User: The target is an HTH arsR-type domain-containing protein. Its site combines a helical stretch with strands and loops, and the binder is a 64-residue minibinder.

Target sequence: MGLTKTEIFTEEQNALAIALKAMAHPARIAILQQIIKANACICGDLVDELGLAQATISQHLKELKNAGIIQGTIEGVSVCYCINPEVWSALQKQLSGFFNTYNLKPNCC

Starting binder: GMTKKELLAYAKEATKLAKEAGDKELARRILQIVIELGKQADDDDDEEDFIDGLLDLYFDEMNW

Folding the sequences together gives this model.
Amino acid sequence: MGLTKTEIFTEEQNALAIALKAMAHPARIAILQQIIKANACICGDLVDELGLAQATISQHLKELKNAGIIQGTIEGVSVCYCINPEVWSALQKQLSGFFNTYNLKPNCC
Amino acid sequence: GMTKKELLAYAKEATKLAKEAGDKELARRILQIVIELGKQADDDDDEEDFIDGLLDLYFDEMNW
């Protein structure tokens, strides 16, 4: 049984759009960069380096978590947000595949 | 022992009281104790929901 009622886009188109939408905010990009710099997990003070209000950072972390890009873990006696490596790898493949459909060089043959 | 849901309810109330007292270190120690007790909890509660509740407390309620 297919998705025939209102679906005009492929599953691949929808998945790519959802992933891009989840990352489409400069604060969320900055947060992801900070998490990556912290060896892929943050267990504490992300807030002070970004100059954003605490509630704003928490909302962005929740958006990234709800999209699956980051996940919660317990490390020792701390709770942390960490990059989800499976989701990150899938996004890399999806984006690379999408961008590779266009060749930046003239297609001579 | 306490279930993960009961631990979260305790943590929420205890960290609220610590925040009202201005004692951020007490709030952190409360969460550490809750994490340790959650590892020992013998219940059916989803560990993901427990971690999500702790994340909310840690990043929403205690960044003050």

Expert: All structures and binding effects here are computed predictions, so experiments might show something different. Each trial changes the template, meaning the best binder so far.

User: Trial 1 makes Gln32→Glu, Leu55→Gln and Phe59→Val. Gln32, in binder helix 2, touches target Val77. In helix 3, Leu55 meets target Lys65, Val79 and Tyr81, and Phe59 meets target Leu61 and Tyr81. Which binds more tightly, variant or template?

Expert: The template, by a wide predicted margin. The variant has no reliable placement, probably because a polar glutamine and a small valine cover this largely hydrophobic patch poorly.

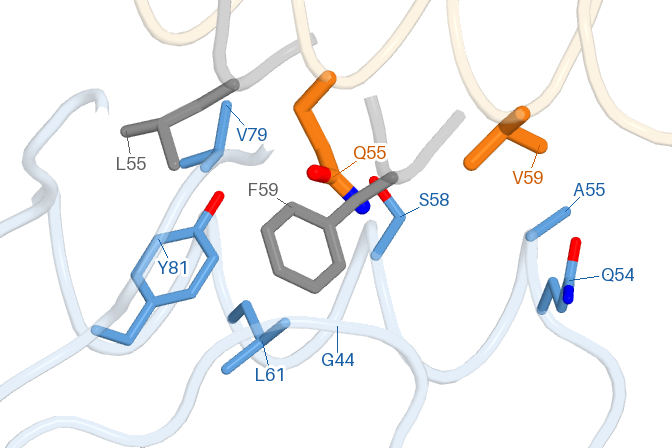
Leu55→Gln and Phe59→Val near target Leu61, Val79 and Tyr81, with old side chains gray, new ones orange and target residues blue. Each close-up shows one of several predicted models, with close polar atoms joined by dashes; some don't hold up in repeat predictions, and the text doesn't count them.

User: Trial 2 makes Glu36→Asp and Asp52→Asn. Glu36 touches target Val77, and Asp52 forms a salt bridge with target Lys65. Does the binder hold on differently?

Expert: Yes, it is predicted to lose some hold, and its position becomes uncertain. Removing the charge that pairs with Lys65 may contribute.

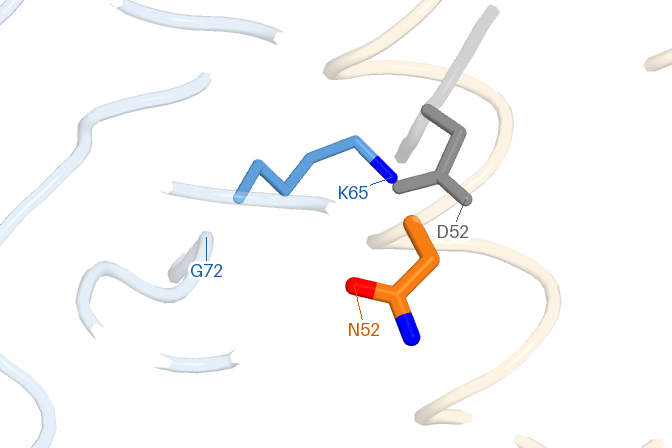
Asp52→Asn near target Lys65 and Gly72.

User: Trial 3 pairs Lys39→Arg with Leu55→Tyr. Lys39 hydrogen-bonds to the backbone of target Gly76, while Leu55 covers the hydrophobic patch. How does affinity compare?

Expert: Predicted affinity falls far short of the template's, with no dependable contacts. Tyrosine may be too bulky for leucine's space.

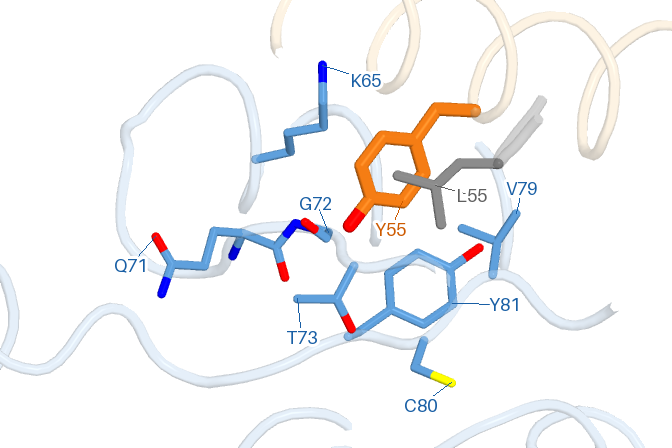
Leu55→Tyr near target Lys65, Val79 and Tyr81.

User: Trial 4 makes Glu36→Gln, Leu54→Trp and Asp56→Asn. Glu36 touches target Val77, Leu54 rests on target Ile74 and Val79, and Asp56 pairs with target Lys62. Which design binds more tightly?

Expert: Predictions strongly favor the template and leave the variant's position unresolved. Crowding by tryptophan and a lost salt bridge are both plausible causes.

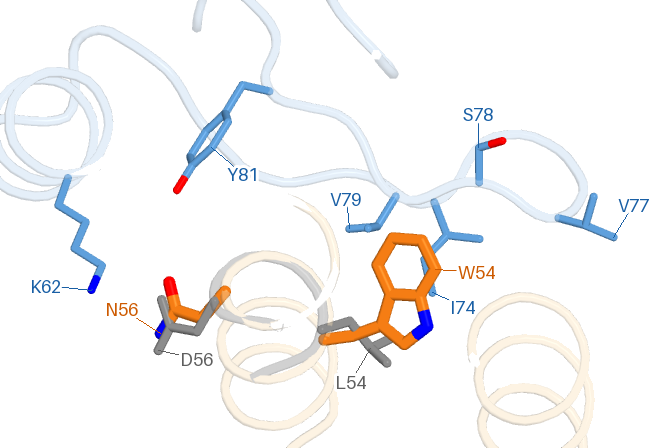
Asp56→Asn and Leu54→Trp, overlaid on the template's pose, near target Lys62, Ile74 and Val79.

User: Trial 5 makes Lys39→Leu and Ile51→Glu. Lys39 bonds to target Gly76, and Ile51 lies against target Gly72 and Ile74. Does the grip change?

Expert: Yes, the modelled grip is far weaker, with no settled arrangement. Leucine's side chain cannot donate a hydrogen bond, and burying glutamate against a nonpolar surface is probably costly.

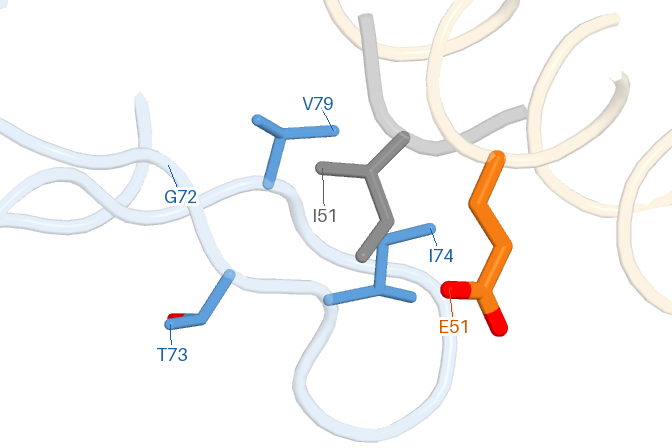
Ile51→Glu near target Gly72, Thr73 and Ile74.

User: Trial 6 combines Gln32→Glu, Leu55→Tyr and Phe59→Glu, replacing residues that touch target Val77 and the patch around target Tyr81. How does it compare?

Expert: It falls far below the template in predicted binding and cannot be placed reliably. Extra bulk at 55 and charge at 59 may both disrupt packing.

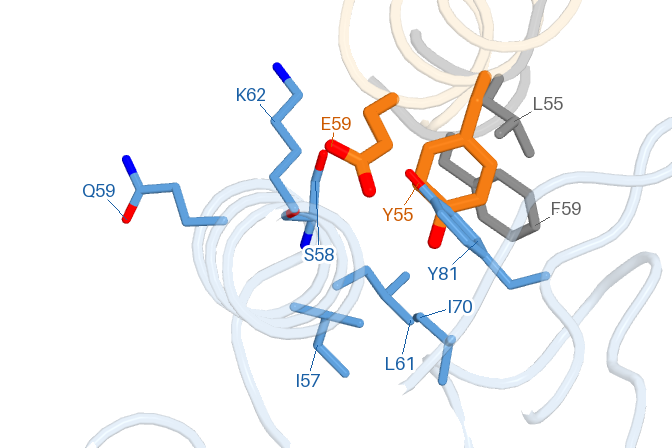
Leu55→Tyr and Phe59→Glu, overlaid on the template's pose, near target Leu61, Lys62 and Tyr81.

User: Trial 7 makes Arg28→Met and Asp56→Gly. Arg28 has no lasting target contact, while Asp56 pairs with target Lys62. Which is the tighter binder?

Expert: The template is expected to be tighter, and the variant's contacts are uncertain. Glycine gives up the salt bridge and may loosen helix 3.

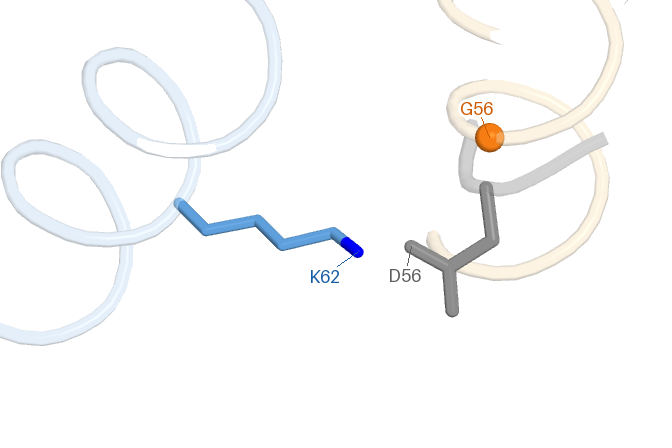
Asp56→Gly near target Lys62.

User: Trial 8 makes Gln32→Glu and Glu48→Asn. Gln32 touches target Val77, and Glu48 has no steady partner on the target. Does swapping these alter the hold?

Expert: Yes, it is predicted to hold on better, and becomes the template. Glu32 still touches Val77 and Asn48 gains no partner, so contacts do not explain the gain or show which change matters.

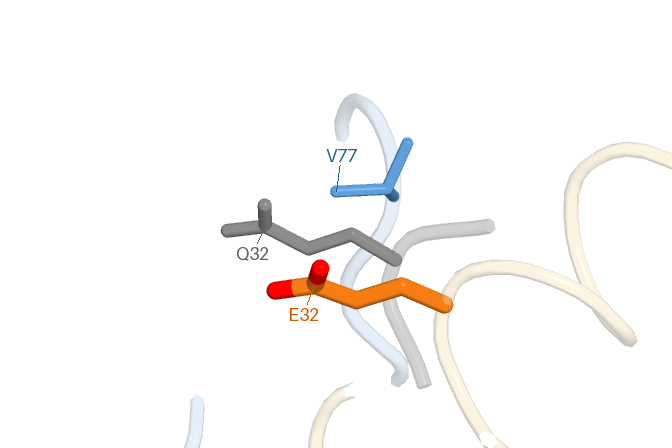
Gln32→Glu beside target Val77.

User: Trial 9 makes Thr3→Ser, Asp44→Pro and Leu55→Pro. Only Leu55 steadily touches the target; Thr3 sits in a loop and Asp44 in helix 3. How does affinity compare?

Expert: Computed affinity is far lower, with no trustworthy placement. Proline lacks the backbone hydrogen that helices use for bonding, so the pair probably distorts helix 3.

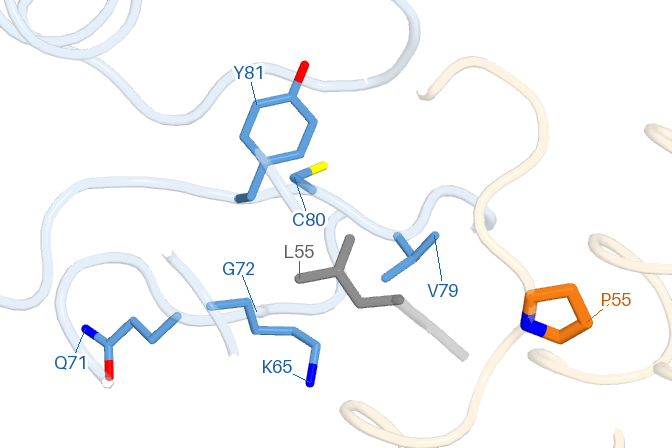
Leu55→Pro, overlaid on the template's pose, near target Lys65, Val79 and Tyr81.

User: Trial 10 makes Glu32→Leu, Leu55→Trp and Tyr58→Thr. Glu32 touches target Val77 and Leu55 the hydrophobic patch. Tyr58 meets target Gly44 and Val79 and hydrogen-bonds to target Asp45. Which design binds more tightly?

Expert: The template, by far, in predictions that leave the variant's interface undefined. Tryptophan may overcrowd the patch, while threonine probably cannot reach tyrosine's partners.

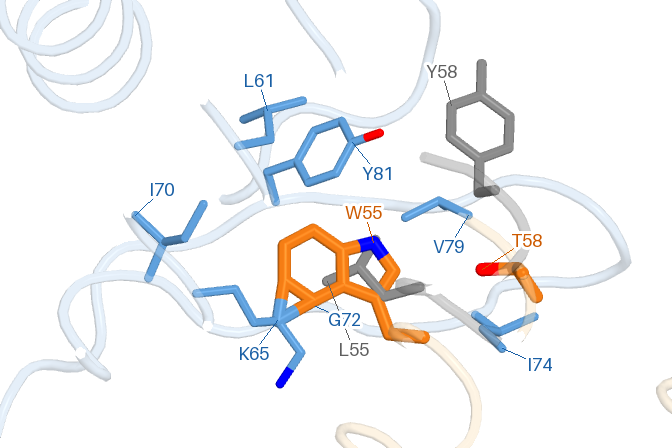
Leu55→Trp and Tyr58→Thr near target Lys65, Val79 and Tyr81.

User: Trial 11 makes Glu32→Ile, Glu36→Arg and Lys39→Arg. Glu32 touches target Val77, Glu36 now only grazes it, and Lys39 bonds to target Gly76. Is the hold any different?

Expert: Yes, it is predicted to weaken. Ile32 and Arg36 keep similar contacts, and Arg39 keeps the bond while reaching target Ile74. However, binder Ile35 loses target Ser78, and binder Tyr58 loses its bonds to target Asp45, which may outweigh that addition.

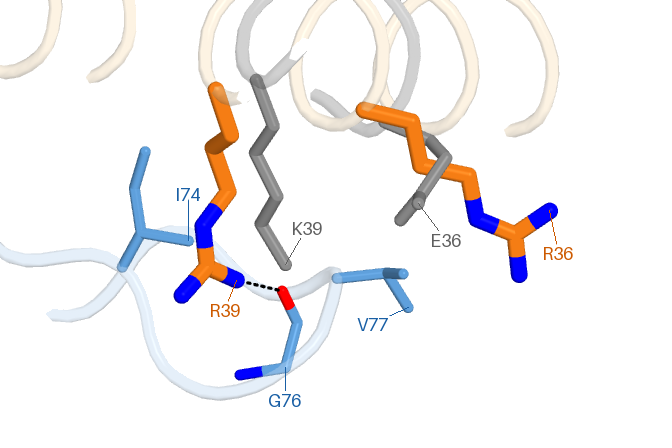
Lys39→Arg and Glu36→Arg near target Ile74, Gly76 and Val77.

User: Trial 12 makes Leu31→Gly, Leu55→Val and Phe59→Tyr. Leu31 grazes target Val79, Leu55 covers the patch, and Phe59 meets target Ser58, Leu61, Lys62, Lys65 and Tyr81. How does the variant compare?

Expert: It falls far short in predicted affinity, without a clear binding position. Valine's shorter reach, tyrosine's hydroxyl or glycine's weakening of helix 2 could each be responsible.

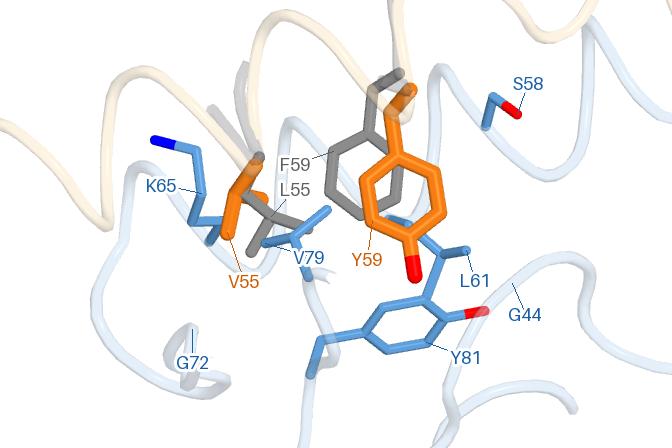
Phe59→Tyr and Leu55→Val, overlaid on the template's pose, near target Leu61, Val79 and Tyr81.

User: Trial 13 makes Glu36→Ile, Tyr58→Arg and Met62→Lys. Glu36 grazes target Val77, Tyr58 contacts target Gly44, Asp45 and Val79, and Met62 has no steady contact. Which design binds more tightly?

Expert: The variant does in the predictions, so all three changes carry forward. Ile36 rests against Val77, plausibly a better nonpolar match, while Arg58 keeps only Val79. Binder Phe59 gains target Cys43 and trades packing against target Ser58 for a backbone hydrogen bond. Binder Ile51 loses target Thr73, and binder Asp56 loses a salt bridge with target Lys65. No single change can take the credit.

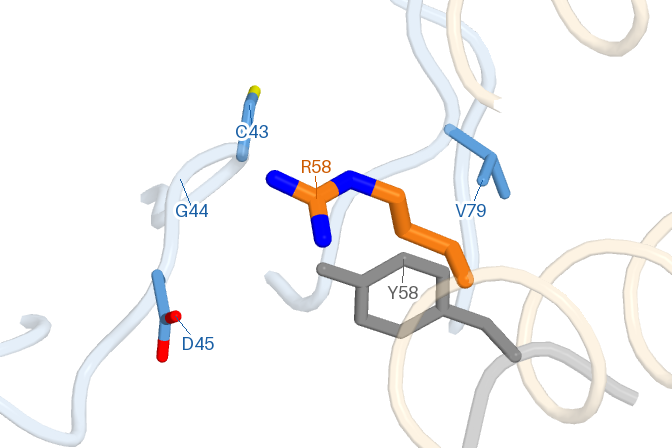
Tyr58→Arg near target Cys43, Gly44, Asp45 and Val79.

User: Trial 14 makes Glu32→Asp and Glu61→Lys. Glu32 touches target Val77, and Glu61 touches target Gln54 and Ala55. Does the binder hold on differently?

Expert: Yes, its predicted hold is much weaker. Asp32 hardly reaches Val77 and Lys61 keeps only Gln54, although binder Phe59 gains target Gly44. The shortening or the charge reversal may be the cost.

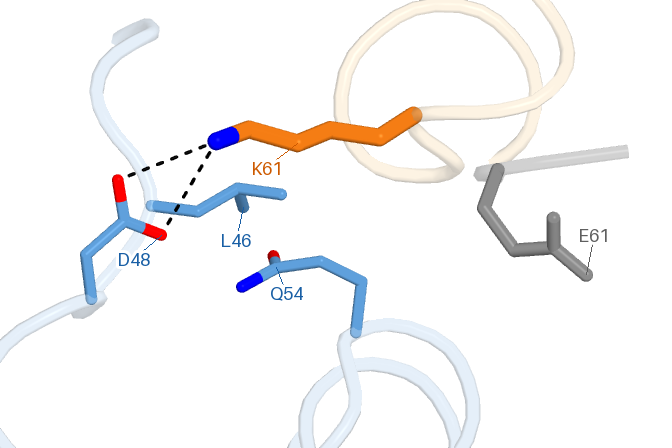
Glu61→Lys, with the template overlaid on the variant's pose, near target Leu46, Asp48 and Gln54.

User: Trial 15 makes Leu55→Gln and Asp60→Ala. Leu55 contacts target Lys65, Gly72, Val79, Cys80 and Tyr81, and Asp60 pairs with target Lys62. Where does affinity stand?

Expert: It is computed to be far below the template's, with no reliable interface. Losing both hydrophobic packing and a salt bridge is the likely reason.

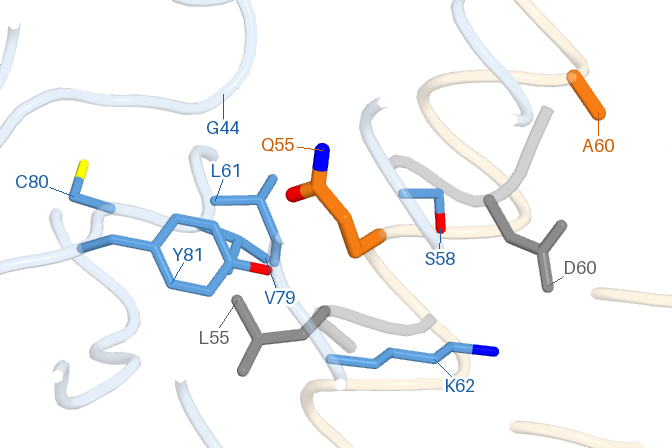
Leu55→Gln and Asp60→Ala near target Lys62, Val79 and Tyr81.

User: Trial 16 makes Thr15→Met in helix 1 and Asp46→Asn in helix 3. Neither original residue steadily touches the target. Which design binds more tightly?

Expert: The variant, by a large predicted margin, making it the template. Neither new residue makes steady contact either. Elsewhere, binder Ile35, Ile51 and Asp56 pick up target Val79, Thr73 and Lys65 respectively, while binder Phe59 loses target Cys43. The effect may be indirect, through how the helices settle.

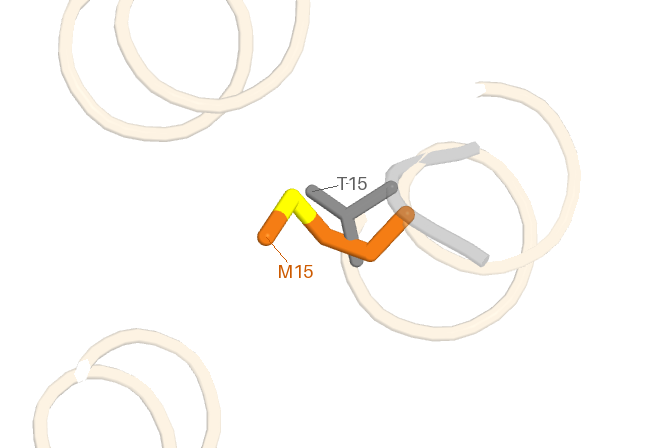
Thr15→Met, with the earlier binder overlaid on the new pose and no target residue close enough to draw.

User: Trial 17 makes Ile35→Pro and Ile51→Leu. Ile35 contacts target Ile74, Val77, Ser78 and Val79, and Ile51 lies along target Gly72, Thr73 and Ile74. Does the hold change?

Expert: Yes, predicted binding drops sharply and the placement becomes uncertain. Proline probably disturbs helix 2, so leucine's own effect cannot be separated.

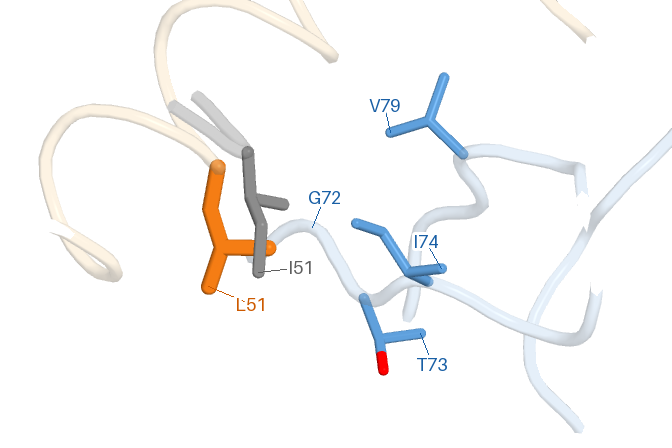
Ile51→Leu, overlaid on the template's pose, near target Gly72, Thr73 and Ile74.

User: Which design is best overall, and what does this target want?

Expert: The trial 16 design, predicted to bind far better than the start. It carries Thr15→Met, Gln32→Glu, Glu36→Ile, Asp46→Asn, Glu48→Asn, Tyr58→Arg and Met62→Lys.

Its sequence: GMTKKELLAYAKEAMKLAKEAGDKELARRILEIVIILGKQADDDDNENDFIDGLLDLRFDEKNW

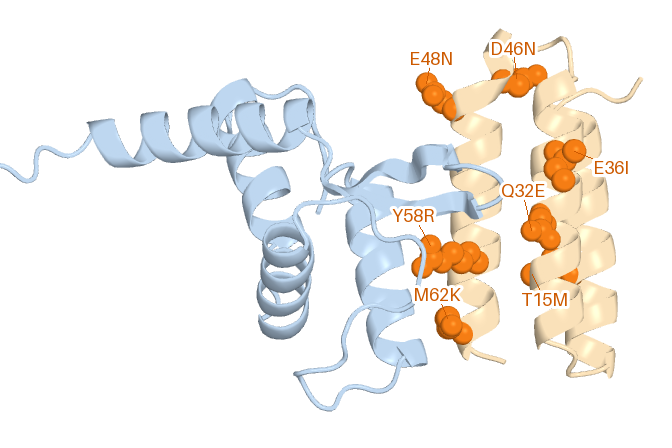
The final complex, with the target pale blue, the binder pale orange and side chains that differ from the start as orange spheres.

The predictions favor a hydrophobic center on binder helices 2 and 3. Ile35, Ile36, Phe50, Ile51 and Leu54 cover the surface around target Ile74, Val77 and Val79, while binder Leu55 and Phe59 meet target Lys65 and Tyr81.

Around it, they favor complementary polar groups. Binder Asp52 and Asp56 pair with target Lys65, binder Asp60 with target Lys62, and binder Lys39 bonds to target Gly76. In the final model, binder Lys62 also pairs with target Asp45, and binder Arg58 hydrogen-bonds to the backbone of target Ile42, Cys43, Gly44 and Val79.

They disfavor proline or glycine within these helices, acidic residues in the center, and removal of the aspartates facing target lysines. Every variant replacing binder Leu55 has far weaker predicted binding, though, as with all these preferences, the evidence comes from changes made in combination.